Student: The target is a histidine triad nucleotide-binding protein from the Terrabacteria group.

Target sequence: MIARAADAQSAPTHLHRASAPQDRTDGGRVTSTDDVATSGCLFCQIVTGEIPADKVAENDDALAFRDLNPQAPTHVLIIPKVHSPTLPELAAEQPAAAVAVLLMAREVAESEGIVDGYRIAFNNGAGAQQTVFHAHAHVLGGREFTWPPG

Starting minibinder: NISDYERNLIFTILIQELYLAYKRGDEEGAEEVYRLYEEVAPVLPERMVEFFEKVFEKYYRKVQQ

Computed backbone of the complex, before any changes:
Amino acid sequence: MIARAADAQSAPTHLHRASAPQDRTDGGRVTSTDDVATSGCLFCQIVTGEIPADKVAENDDALAFRDLNPQAPTHVLIIPKVHSPTLPELAAEQPAAAVAVLLMAREVAESEGIVDGYRIAFNNGAGAQQTVFHAHAHVLGGREFTWPPG
Amino acid sequence: NISDYERNLIFTILIQELYLAYKRGDEEGAEEVYRLYEEVAPVLPERMVEFFEKVFEKYYRKVQQ
């Protein structure tokens, strides 16, 4: 059942904005030249806080948050704060950001208590079922894993 | 009957379109997105339903006609 916020009224309704639109030109570091690509990117909006997430860790370079459809008892996504479509592209163009994602994966494994066995997976492209084209790592743990990996 | 991939893709599209409609001031588009979401909500995991509603509540509220 979906709880209505304040208005338990008739079935046919129109929507109204609950808050003002975000200022897209305020001079923030992430508002500049790729506004179309980043403004339509779910993970960019999670980085800015415009779309909420269940955050696990955050620093200046990367953000970790829980997957909404977990495939393991621990399933955490880690994203760079800079936008790049895939992890390999990120590594080629901004290697420090790619390293930051991997370092945060280690931090998450520690805080989640899975240091003795976890997997980090990166889906690249629609052929590997990538659905959000903002580089992200999956940290999976808390269950036995099998070989082969996929 | 819906795969995890299809579920993630549909969900991602719905959230992105809801947010984009908000940025454009496109209330009719947001109503359409919400209606489509309601059709797929029964096959979404509870956490995805809760997440969509949280995003929706942040940016929209229903109004009577």

Every structure and binding effect here comes from computation, not experiment.

What does Q16V/Y22M/Q65Y do? Binder Gln16 rests on target Gly40 and Leu42, Tyr22 hydrogen-bonds with target Arg17 and Ala20, and Gln65 grazes target Pro12.

Tutor: It is predicted to impair binding. Val16 keeps the same neighbours, but the binder shifts, and neither Met22 nor Tyr65 holds the target. Losing the tyrosine's grip on that target loop may be the cost.

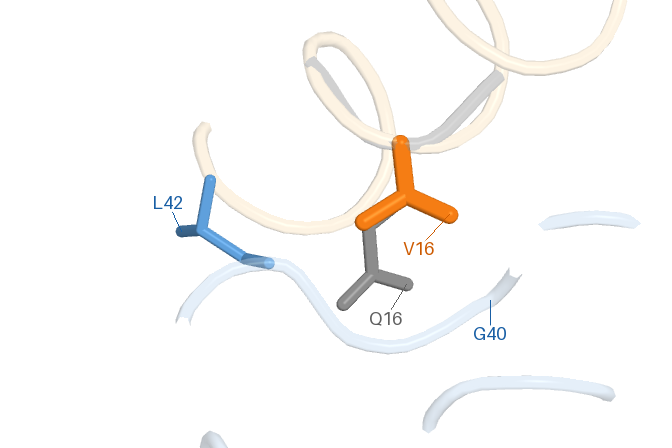
Q16V by target Gly40 and Leu42, old binder overlaid on the new pose, with old side chains gray, new ones orange and target residues blue. Only one of the repeated predictions is pictured each time, with dashes for its possible hydrogen bonds; the text goes by what most predictions agree on, which may be fewer bonds.

Student: And K23P/E57K/V63I? Lys23 and Glu57 only skim the target, while Val63 lies against target His14 and His16, sharing a backbone hydrogen bond with His14.

Tutor: This comes out far behind in the prediction, with no reliable placement. Proline lacks a backbone NH and could disrupt the first helix, though the swaps cannot be separated.

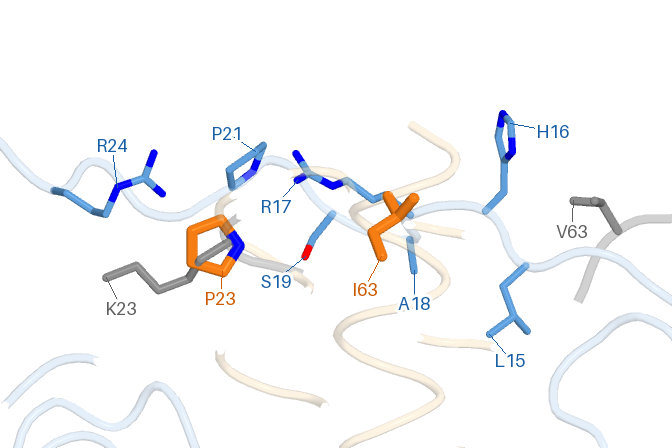
K23P and V63I overlaid on the earlier pose, near target Leu15 to Ser19.

Student: What about T12L/K54Q? Thr12 touches target Val132, and Lys54 touches target Pro52.

Tutor: The pair is predicted to be harmful. Both contacts survive, but the binder moves and loses its hold on target Asn69 and Gly40. Leucine's shape may fit poorly here.

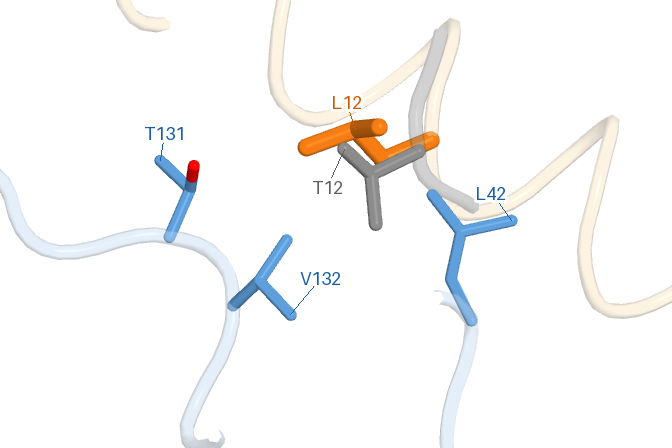
T12L beside target Leu42, Thr131 and Val132.

Student: Next is Q16N/R24Q/E53Y. Only Gln16 has steady partners, target Gly40 and Leu42.

Tutor: Expect a much weaker binder, whose position is uncertain. Asparagine keeps the amide but shortens its reach, which might matter, although the other swaps could also contribute.

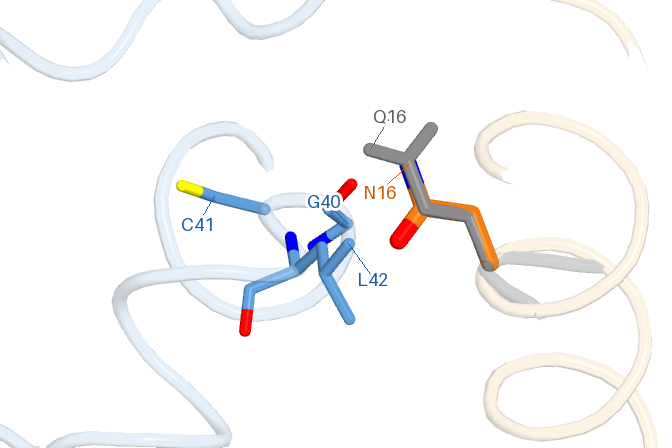
Q16N overlaid on the earlier pose, by target Gly40, Cys41 and Leu42.

Student: How does L20F/A21M fare? Leu20 sits against target Gly40, and Ala21 has no lasting partner.

Tutor: It is predicted to impair binding severely, and no dependable complex emerges. Both side chains grow, so crowding against the target's backbone or within the binder is plausible.

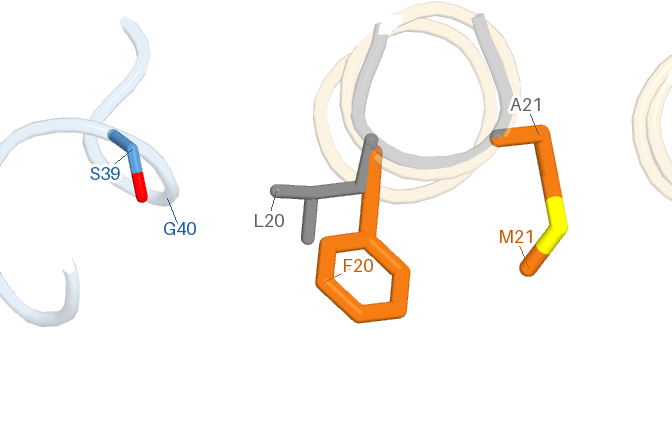
L20F and A21M overlaid on the earlier pose, near target Ser39 and Gly40.

Student: Then Y22F/R47F/K54M? Tyr22 holds target Arg17 and Ala20, Arg47 leans on target Leu68, and Lys54 on target Pro52.

Tutor: The prediction puts it far behind, without a trustworthy arrangement. Each swap strips a polar group, including the hydroxyl that probably bonds to Ala20, but any of them could be responsible.

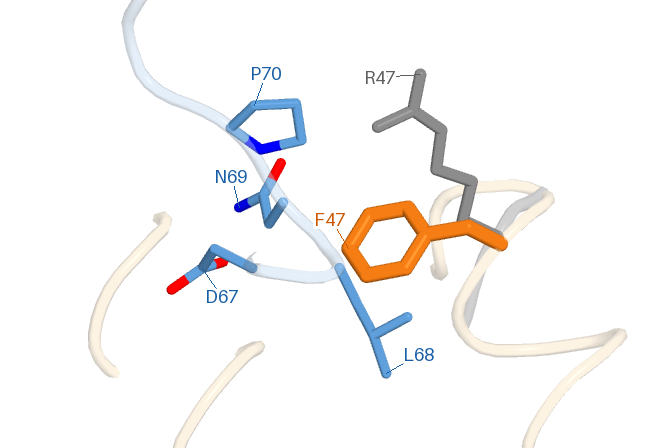
R47F overlaid on the earlier pose, by target Asp67 to Pro70.

Student: What of Y5F/L9F/V63I? Tyr5 covers target Gln129 and Thr131, Leu9 also meets Thr131, and Val63 adjoins target His14 and His16.

Tutor: These are predicted to be very harmful, leaving the binding mode unresolved. That polar target patch may suit phenylalanines poorly. V63I also appeared in an earlier setback, though never alone.

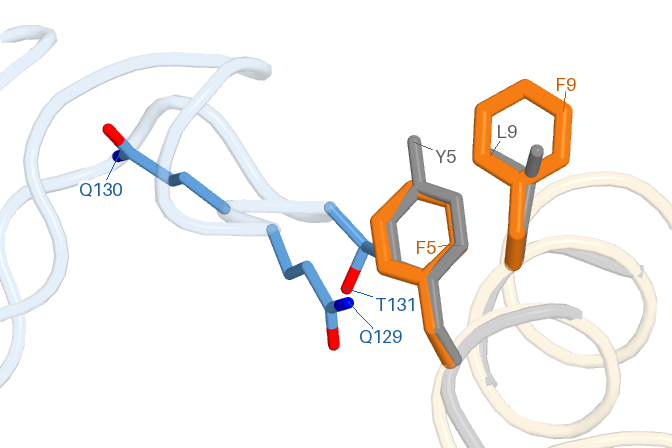
Y5F and L9F overlaid on the earlier pose, near target Gln129, Gln130 and Thr131.

Student: How about D4N/Y59F? Asp4 hydrogen-bonds to target Asn69. Tyr59 bonds to the backbones of target Glu50 and Ala18.

Tutor: This is predicted to improve binding and becomes the running best. Asn4 bonds to both Asn69 and Gln71 of the target, perhaps because an amide can donate as well as accept. Phe59 gives up Glu50 but keeps its backbone link to Ala18. The binder resettles, bringing Tyr34 onto target Pro12 and Glu38 onto target Ala11.

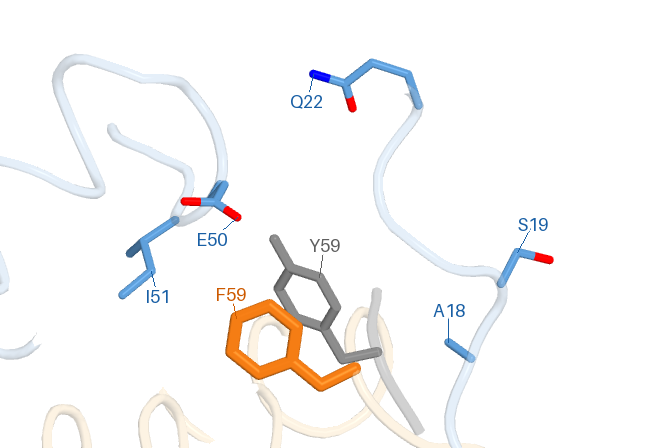
Y59F among target Ala18, Glu50 and Ile51.

Student: From there, L20I/K23L/E31N? Leu20 brushes target Ser39 and Gly40, Lys23 now forms a salt bridge with target Glu50, and Glu31 lies on target Leu15.

Tutor: A far weaker binder is expected. None of the replacements keeps a steady contact, and Tyr22 leaves target Arg17. Leucine cannot pair with Glu50's charge, a likely part of the loss.

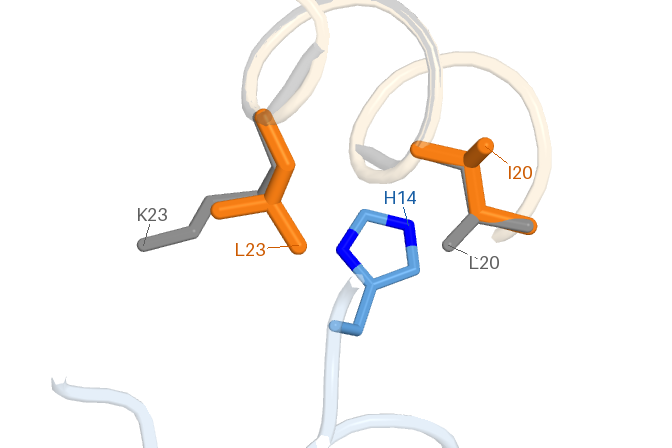
K23L and L20I near target His14, with the old binder overlaid on the new pose.

Student: And R47Y/R61L? Arg47 rests on target Leu68, while Arg61 hydrogen-bonds with target His16, including through its backbone.

Tutor: It falls far behind in the prediction. Tyr47 reaches target Leu68 and Asn69, but Leu61 disengages, and the shifted binder loses links to target Pro12 and Arg17. Gains elsewhere apparently cannot make up for loosening that loop.

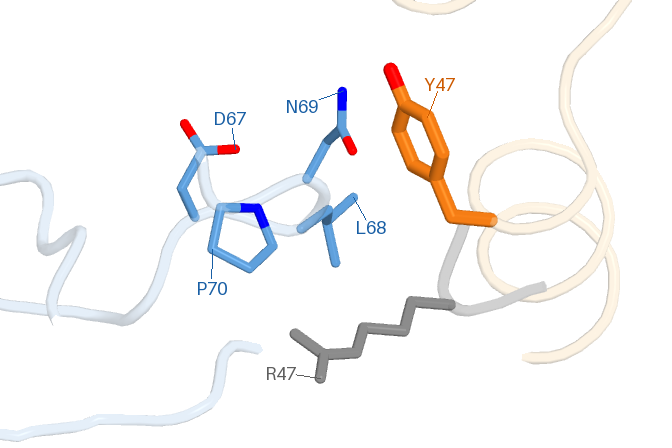
R47Y alongside target Asp67 to Pro70.

Student: What happens with N8D/A30S/F56Y? Asn8 grazes target Asn69 and Thr131, Ala30 grazes target Leu15, and Phe56 nestles against target Pro12 and Leu15.

Tutor: Binding is predicted to be impaired. Asp8 remains peripheral, while Ser30 and Tyr56 lose contact, as do the unchanged Tyr22 and Tyr34. New hydroxyls may be unwelcome beside the nonpolar Leu15.

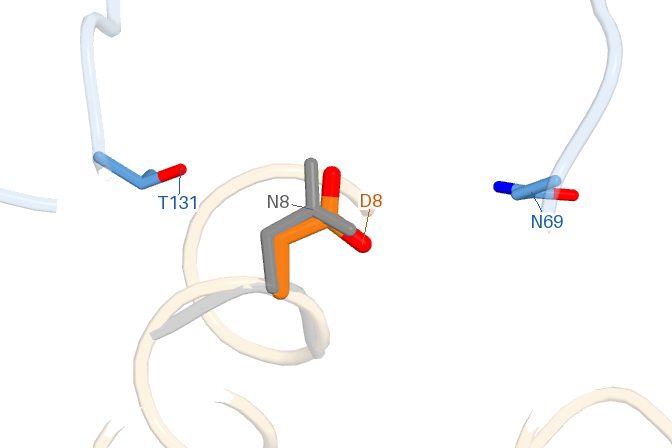
N8D near target Asn69 and Thr131, with the old binder overlaid on the new pose.

Student: Now V43F/V55A/R61M? Val43 has no steady partner, Val55 presses on target Pro52, and Arg61 bonds to target His16.

Tutor: The set is predicted to be strongly harmful. None of the new residues engages the target, and the hold on target Arg17 goes too. Alanine is probably too small to cover Pro52, though it cannot be blamed alone.

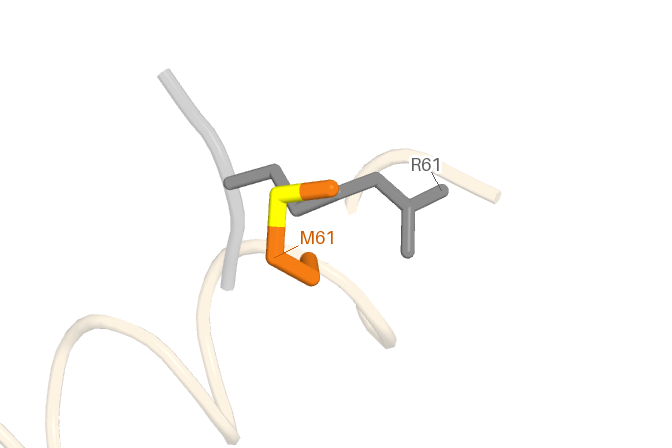
R61M, with the old binder overlaid on the new pose and no target residue near enough to draw.

Student: What about P45T/F51H/K58M? Pro45 touches target Asn69, Phe51 touches target Ile51, Pro52 and Leu68, and Lys58 bonds to the backbone of target Gly49 and Glu50.

Tutor: It comes out ahead in the prediction, and the running best takes all three. Thr45 hydrogen-bonds to the backbone of target Leu68, His51 to that of target Pro52, and Met58 settles on Pro52. Satisfying exposed backbone while keeping nonpolar cover may outweigh the bonds lost.

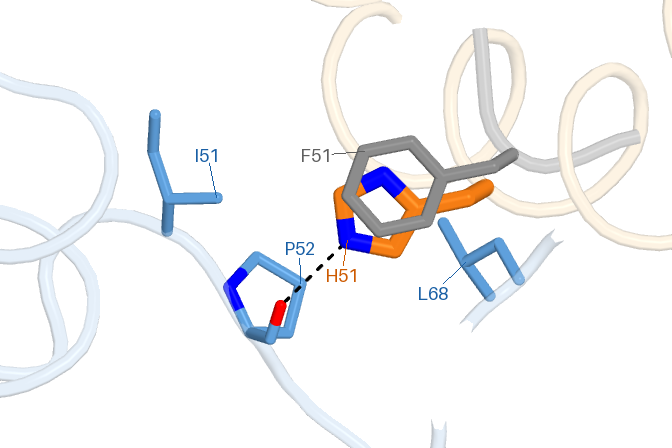
F51H beside target Ile51, Pro52 and Leu68.

Student: And R7V/L9S/F11Y? Arg7 skims target Asn69, Leu9 now only skims target Thr131, and Phe11 lies on target Leu68.

Tutor: This is expected to be a stronger binder, so it is carried forward. The binder moves, yet each position keeps the same partner. The contacts do not explain the gain.

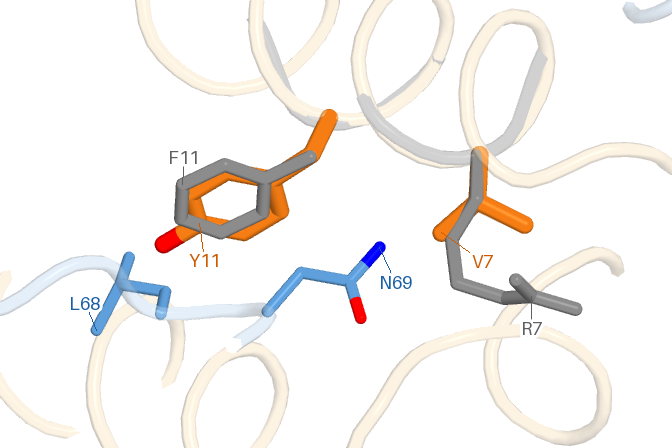
F11Y and R7V by target Leu68 and Asn69, with the old binder overlaid on the new pose.

Student: How does T12I/E39A/R61P do? Thr12 meets target Val132, Glu39 meets target Ala8, and Arg61 no longer has a steady partner.

Tutor: The round is predicted to be helpful and gives a new running best. Ala39 loses contact, but Ile12 spans target Thr131 and Val132, Pro61 rests on target Ala18, and Tyr60 and Val63 gain target Arg17 and His16. Unlike the earlier leucine, isoleucine keeps threonine's branching near the backbone. Proline may stiffen the binder's tail as leucine and methionine could not. Neither idea is tested alone.

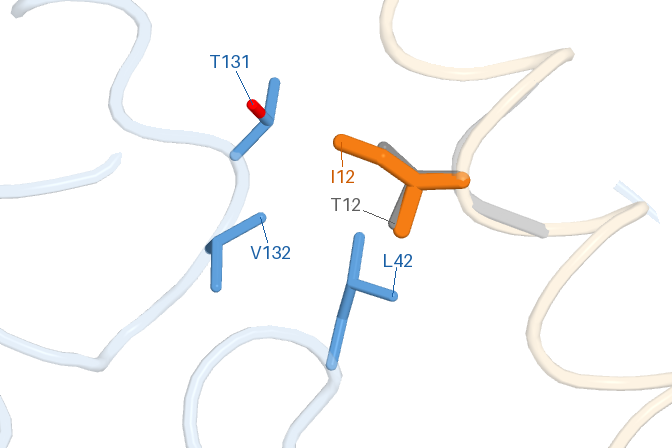
T12I by target Leu42, Thr131 and Val132, with the old binder overlaid on the new pose.

Student: What does E38V/F59W bring? Glu38 brushes target Gln9 to Ala11, and Phe59 touches target Ile51 while bonding to Ala18's backbone.

Tutor: It is predicted to impair binding. Val38 finds target Ala8 and Trp59 keeps both contacts, but Tyr19 loses target Ile51. The larger ring may crowd that shared spot.

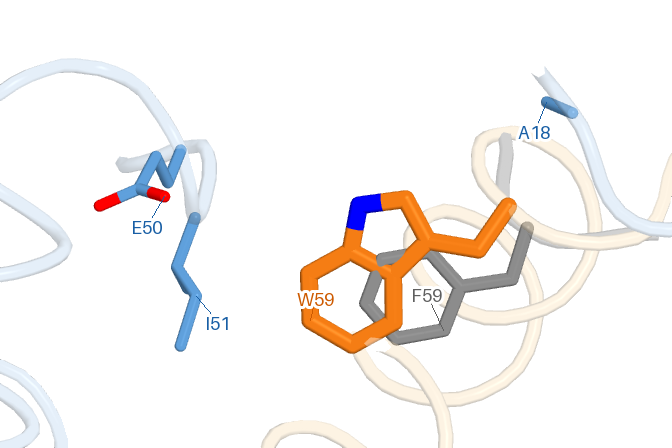
F59W among target Ala18, Glu50 and Ile51.

Student: And Q16E/E31S/Y60R? Gln16 touches target Leu42 and now bonds to target Gln45. Glu31 and Tyr60 flank target Leu15, with Tyr60 also on target Arg17.

Tutor: This comes out behind in the prediction. Glu16 keeps only glancing contact, Ser31 and Arg60 let go, and Tyr22 and Phe56 also leave the target loop. Uncovering Leu15 is a likely cause.

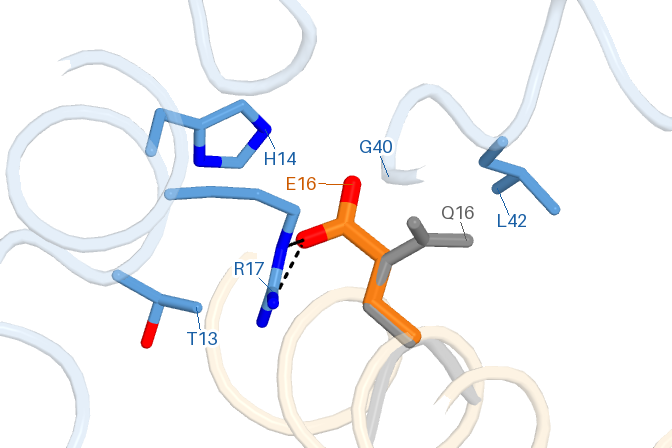
Q16E with target Gly40, Leu42 and Arg17, the old binder overlaid on the new pose.

Student: Which design is best overall?

Tutor: The one combining D4N/Y59F, P45T/F51H/K58M, R7V/L9S/F11Y and T12I/E39A/R61P. It has a confidently modelled interface and is predicted to bind far better than the start.

Its sequence: NISNYEVNSIYIILIQELYLAYKRGDEEGAEEVYRLYEAVAPVLTERMVEHFEKVFEMFYPKVQQ

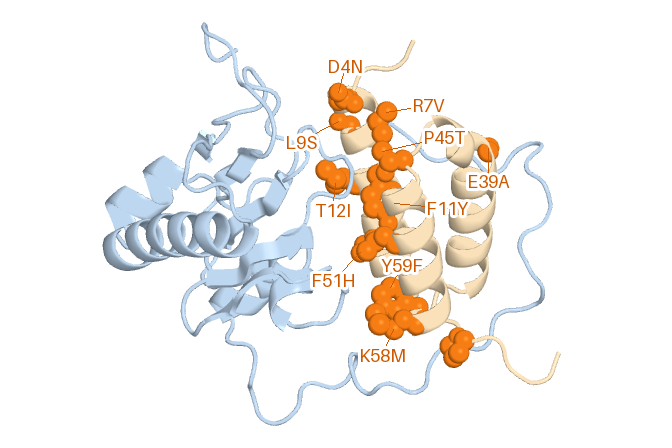
The final complex, target pale blue and binder pale orange, with changed side chains as orange spheres.

Student: So what does this target want?

Tutor: The predictions favor nonpolar cover combined with well-placed hydrogen bonds, though grouped swaps leave individual credit uncertain. The target's loop from Pro12 to Ala18 takes aromatics at binder positions 22, 34, 56, 59 and 60, supported by Glu31 and Pro61. Target Ile51, Pro52 and Leu68 take Tyr11, Tyr19, Met48, Val55 and Met58, with Thr45 and His51 bonding to the backbone. Target Val132 suits the branched Ile12.

Among polar partners, they favor binder amides at 4 and 8 for target Asn69, glutamine at 16 for target Gln45, and lysine at 23 for target Glu50. They disfavor proline in the first helix, extra bulk at 20 or 59, shrinking 55 and, most consistently, changes that release target Leu15 and Arg17.